# Reading a nanobody interface with a Rho-binding antiterminator

The starting design is a nanobody that sits against strands and neighbouring loops of a Rho-binding antiterminator from a Gammaproteobacteria bacterium. Nothing here is measured: all structures and effects on binding are computed.

Target sequence, possibly one domain of the protein: MTTDYHPIGCDQHSVLELLALRQVPVEVQAITDDGAPSTCSGRVSDLLTRGGAEYLVVRDAGGQTTSIRLDRLVTISRRDGDVLWRRESVV

Starting nanobody: EVQLVESGGGLVQPGRSLTLSCAASGFISRAYMVGWYRQAPGKQRELVAAIISDVILAADSVKGRFTISRDNAKNSIYLQMNSLRPEDTALYYCAAYLRGEDSKTYWGQGTQVTVSS

Numbering is sequential along each chain and follows no antibody scheme. The binder's CDR2 lays I52, V55 and L57 across a surface formed by target I31, V74, R86 and R87, while binder S53 and the backbone of I56 hydrogen-bond to target Q29 and S89, respectively. Binder Y32 and M33 in CDR1 and Y97 in CDR3 gather around target P37. From the framework, Y37 and L47 meet target G35, and K63 rests on target V90.

## CDR2 along the target surface

Does L57Q in CDR2 weaken the interaction between binder and target?

Prediction: Yes, it weakens it greatly. Leucine lies against target I31 and R87, whereas the glutamine mutant cannot be placed reliably. A polar amide is probably a poor substitute for hydrocarbon here. The starting design remains the current lead.

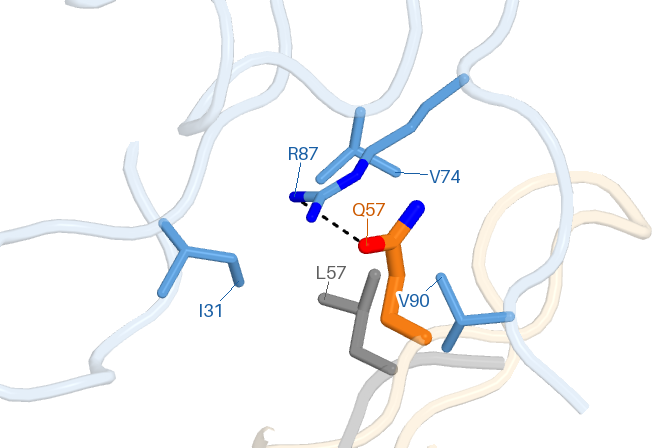
L57Q is shown with the old side chain in gray, the new one in orange, and target I31, V74, R87 and V90 in blue. These views use one predicted model apiece and draw its polar contacts as dashes; only those that persist from model to model count as bonds in the text.

What is the binding consequence of V55W in CDR2?

Prediction: Decline, and a large one. Valine nestles against target V74, R86 and R87. With tryptophan, no dependable binding arrangement emerges, which suggests that its double ring is too bulky for this space.

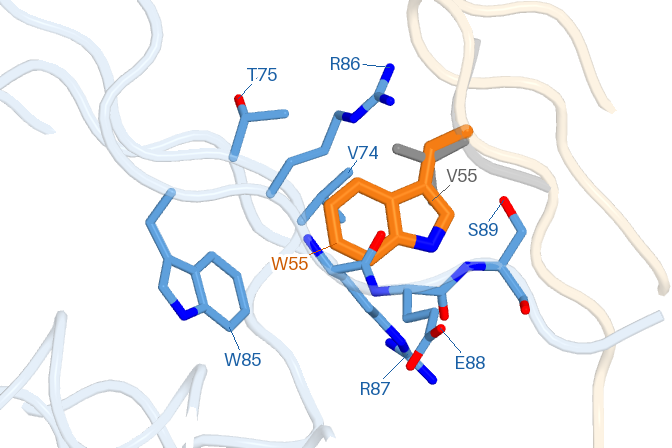
V55W is laid onto the earlier pose beside target V74, R86 and R87.

Does I56T in CDR2 undermine what the current lead already does well?

Prediction: No, it builds on it. The backbone hydrogen bond to target S89 survives, and another forms with the backbone of target V90. Threonine keeps isoleucine's branching in a smaller, more polar form, perhaps letting the chains settle together. This mutant becomes the current lead.

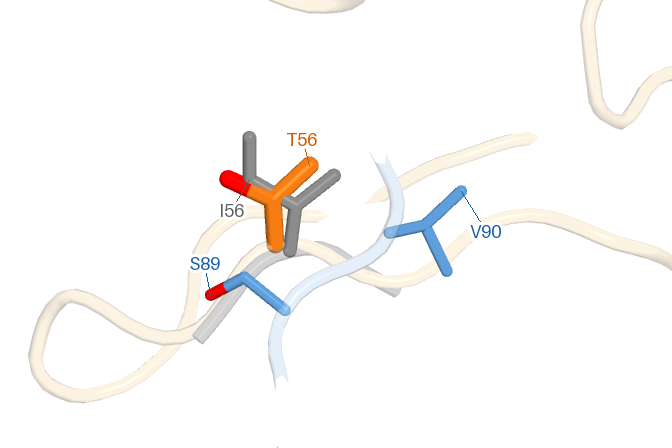
I56T appears beside target S89 and V90.

## CDR1 and CDR3 at the target's proline

Do M33V in CDR1 and Y97G in CDR3 weaken the interaction?

Prediction: Yes, severely. Methionine touches target I31 and P37, and tyrosine covers target A36 and P37. The mutant has no trustworthy placement. Both replacements remove material around the proline, a plausible cause, though their effects cannot be separated.

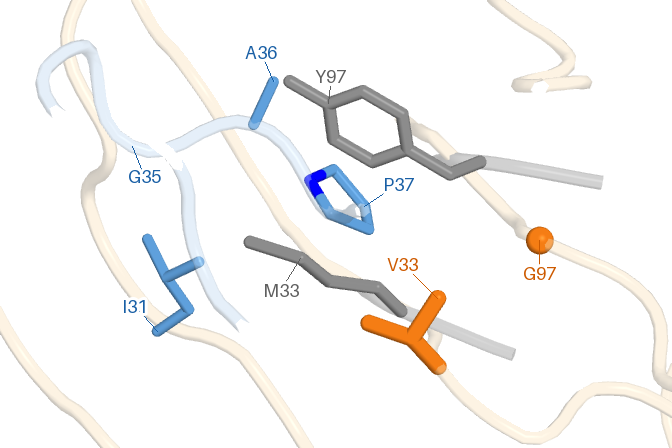
M33V and Y97G appear with target I31, G35, A36 and P37.

## CDR2 and its flanks

What verdict describes the effect of V55K with L57E on binding?

Prediction: Decline, by a wide margin. The original side chains lie against target I31, V74, R86 and R87, and the mutant's position is unresolved. Charges probably suit this surface poorly, since burying them means giving up contact with water.

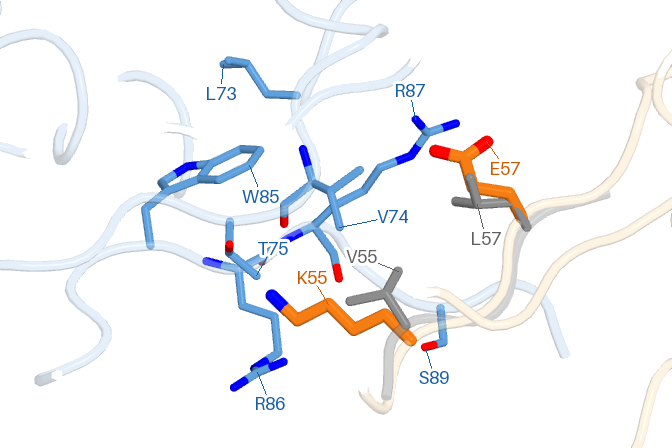
V55K and L57E are overlaid on the earlier pose near target V74, R86 and R87.

Do T56M and A58L undermine the current lead's hold on the target?

Prediction: Yes, they undermine it. Leucine rests against target V90, which alanine only grazes. Methionine keeps the backbone bond to target S89, but the one to V90 disappears. The added packing may not repay that loss, although either replacement could be responsible.

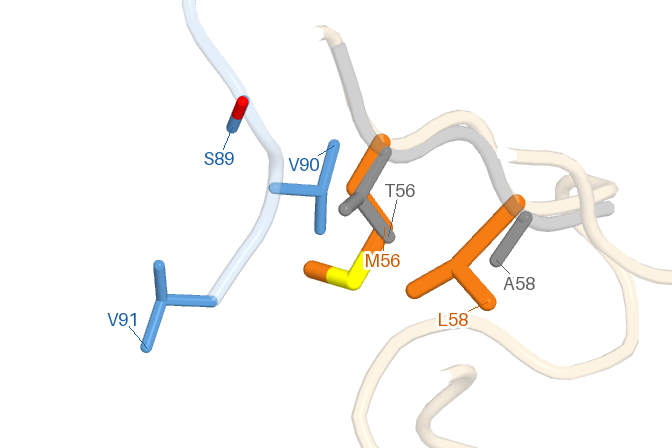
T56M and A58L are drawn with target S89, V90 and V91.

Does L57Y loosen the interaction?

Prediction: Yes, greatly. Leucine's contacts with target I31 and R87 give way to a complex too uncertain to interpret. Taken with the glutamine mutant, the larger, hydroxyl-bearing ring suggests that this site prefers a nonpolar side chain of leucine's shape.

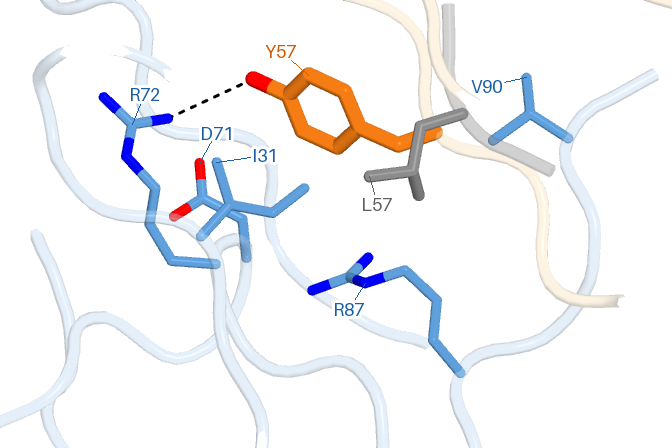
L57Y is shown near target I31, R72 and R87.

What do S53Q and T56S do to binding?

Prediction: Decline. Binder position 53 trades a hydrogen bond to target Q29 for one to T75, keeping its backbone bond to target R86. Serine at 56 preserves threonine's backbone bonds to target S89 and V90. These contacts do not readily explain the setback.

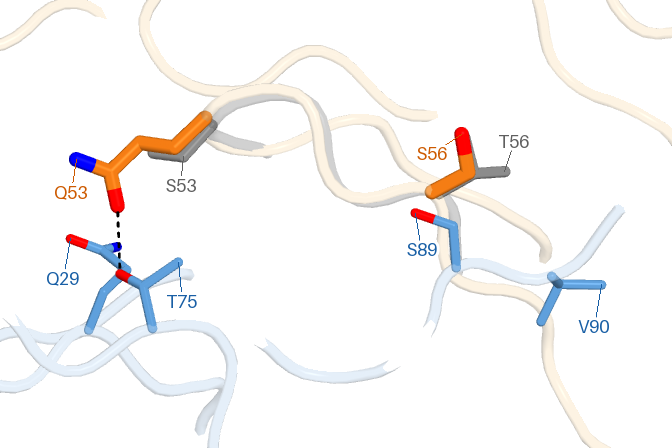
S53Q and T56S appear with target Q29, T75, S89 and V90.

Does A58L alone undermine what the current lead does well?

Prediction: Yes, it undermines it. A glancing touch on target V90 again becomes fuller packing, so added contact need not help. Leucine's bulk may disturb the neighbouring backbone pairing, and it could account for the earlier decline alongside T56M.

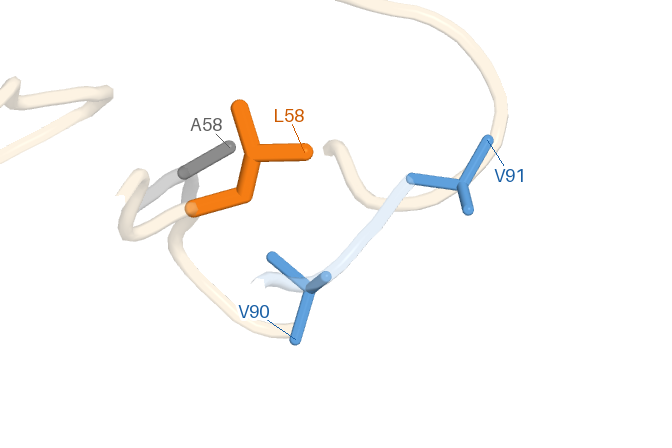
A58L is drawn beside target V90 and V91.

Does A59Y in CDR2 weaken the interaction?

Prediction: Yes, it weakens it. Alanine only brushes target M1, and tyrosine finds no lasting partner on the target. The large ring gains nothing visible, but the contacts leave the decline unexplained.

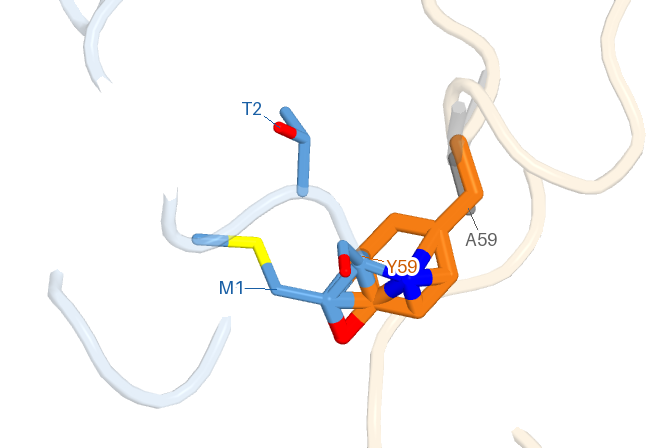
A59Y appears with target M1 and T2.

What is the binding consequence of S53E?

Prediction: None, or nearly so. Serine's hydrogen bond to target Q29 and its backbone bond to target R86 both vanish, leaving glutamate just skimming Q29. Those bonds therefore seem dispensable. The current lead still carries only I56T.

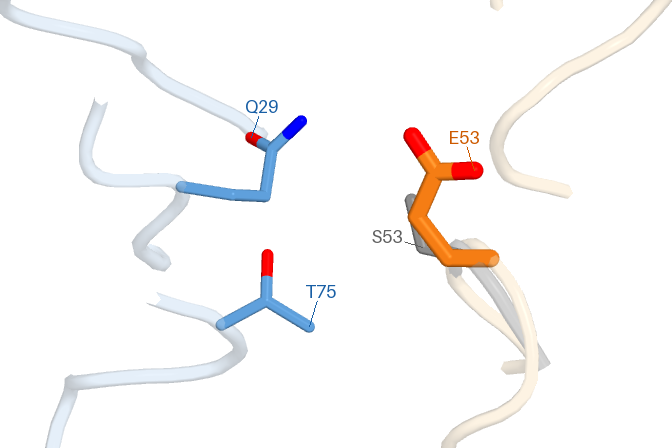
S53E is shown with target Q29 and T75.

Does combining M33Y in CDR1 with S53D, V55E and A59V in CDR2 undermine the current lead?

Prediction: Yes, badly, and no credible arrangement remains. In the lead, binder M33 meets target I31 and P37, S53 bonds to target Q29 and R86, V55 contacts target V74, R86 and R87, and A59 grazes target M1. A charge at 55 or a rigid ring at 33 could spoil the packing, but neither is tested alone.

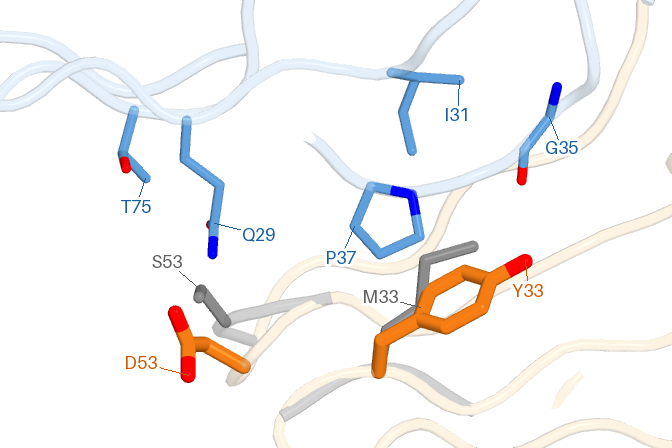
M33Y and S53D from this mutant are laid onto the earlier pose near target Q29, I31, P37 and T75.

## The CDR loops across the strand surface

Do Y97F and S103N, both in CDR3, weaken the interaction?

Prediction: No, the interaction tightens. Phenylalanine covers target A36 and P37 as tyrosine does, while binder position 103 has no stable target contact before or after. Shedding the hydroxyl may suit this nonpolar patch, but the gain belongs to the pair. Both replacements join the current lead.

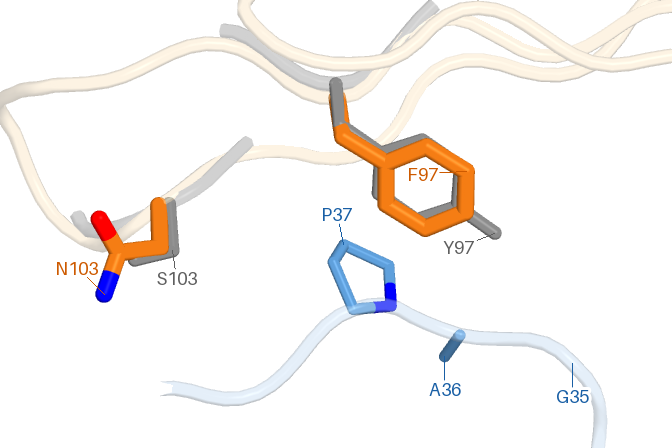
Y97F and S103N are drawn with target G35, A36 and P37.

What verdict sums up the effect on binding of Y32N, S53A, D54G and T105S, spread across the CDRs?

Prediction: Improvement. Binder position 32 leaves target P37 and hydrogen-bonds to target Q29, while position 53 gives up Q29 and keeps its backbone bond to target R86. Position 54, which grazes target R86 and S89 as aspartate, brushes only S89 as glycine. Position 105 still lacks a lasting contact.

The binder's unchanged I52 also shifts its contacts from target Q29 to I31 and P37. Smaller neighbours may let it reach that nonpolar surface, though no replacement can be credited alone. All four enter the current lead.

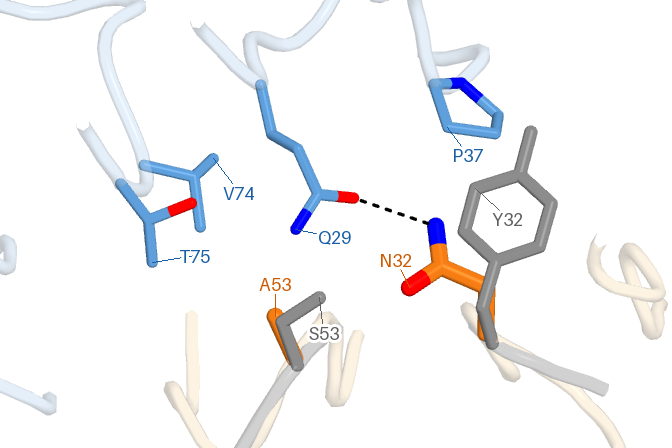
Y32N and S53A from this mutant appear with target Q29, P37, V74 and T75.

Do N32G, G54E, T56N and F97R together weaken the interaction?

Prediction: Yes, sharply, leaving the new contacts uncertain. Glycine removes the amide that bonds to target Q29, and arginine puts a charge where a ring covers target A36 and P37. The CDR2 replacements alter residues that meet target S89 and V90. Any of these could contribute.

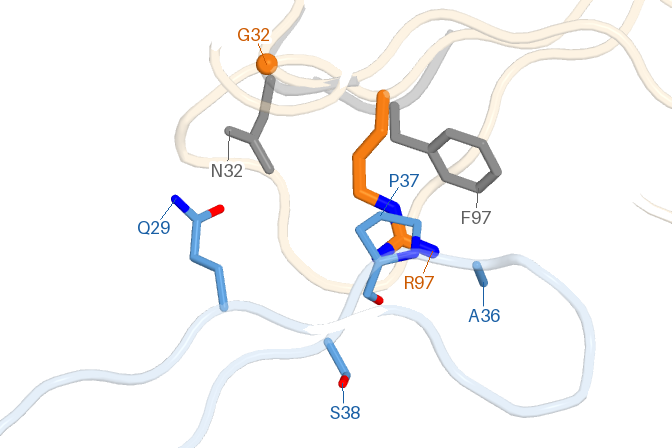
N32G and F97R from this mutant are overlaid on the earlier pose beside target Q29, A36 and P37.

How does binding respond to M33F, V55L, L57N and A58M?

Prediction: Decline, a steep one. The original residues touch target I31, P37, V74, R86, R87 and, lightly, V90, whereas the mutant cannot be positioned with confidence. Polarity at binder position 57 and bulk at 58 echo earlier setbacks, but the larger side chains at 33 and 55 may also matter.

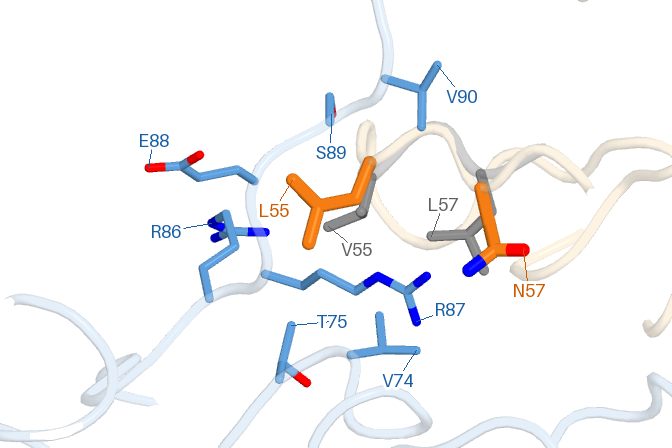
V55L and L57N from this mutant are laid onto the earlier pose near target V74, R86, R87 and V90.

Do N32R and F97L undermine what the current lead does well?

Prediction: Yes, heavily. Asparagine bonds to target Q29 and phenylalanine covers target A36 and P37, but no reliable complex forms with their replacements. Arginine may be too long, or leucine may lack the flat face that lies well against proline.

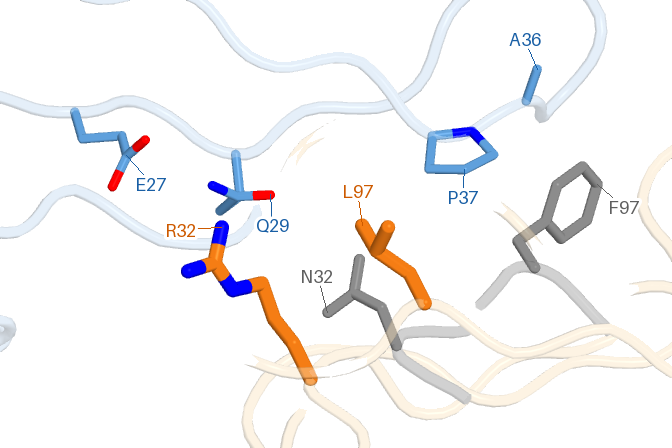
N32R and F97L appear with target E27, Q29, A36 and P37.

Do I52R and F97Y weaken the interaction?

Prediction: Yes, drastically, and the mutant's placement is unclear. In the lead, isoleucine sits among target I31, P37 and V74, with phenylalanine on target A36 and P37. Earlier leads accommodate tyrosine at 97, so a long, charged arginine in a nonpolar site is the likelier cause, though it is not tested alone.

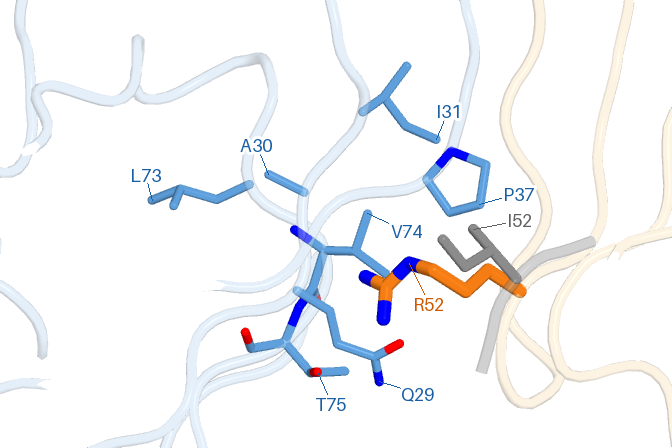
I52R from this mutant is overlaid on the earlier pose among target I31, P37 and V74.

## The whole interface

The best design overall carries Y32N, S53A, D54G, I56T, Y97F, S103N and T105S. It is predicted to bind far better than the start, with moderate confidence in the modelled interface.

Final nanobody: EVQLVESGGGLVQPGRSLTLSCAASGFISRANMVGWYRQAPGKQRELVAAIIAGVTLAADSVKGRFTISRDNAKNSIYLQMNSLRPEDTALYYCAAFLRGEDNKSYWGQGTQVTVSS

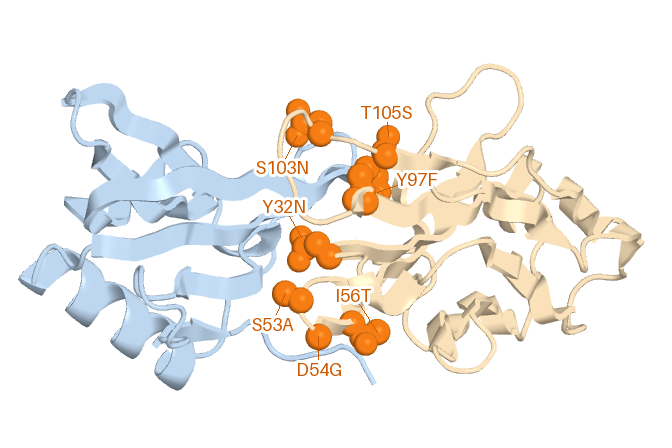
The final complex shows the target in pale blue, the binder in pale orange, and side chains that differ from the start as orange spheres.

The predictions favor a nonpolar core, with binder M33, I52, V55 and L57 covering target I31, P37, V74, R86 and R87. Beside it they favor an aromatic ring at binder position 97, phenylalanine in the best design, against target A36 and P37.

Around that core, the favored side chains are small. Binder T56, the only replacement that helps when tested alone, uses its backbone to bond with target S89 and V90. Binder N32 bonds to target Q29 and the backbone of A53 to target R86, and both are favored as part of a group that includes binder G54. The framework completes the interface, with Y37 and L47 at target G35, D60 at target H6 and K63 at target V90.

The predictions argue most directly against tryptophan at binder position 55, glutamine or tyrosine at 57, and added bulk at 58 or 59. Less directly, the combined mutants warn against charges at 52, 55, 57 or 97, and against losing the ring at 97.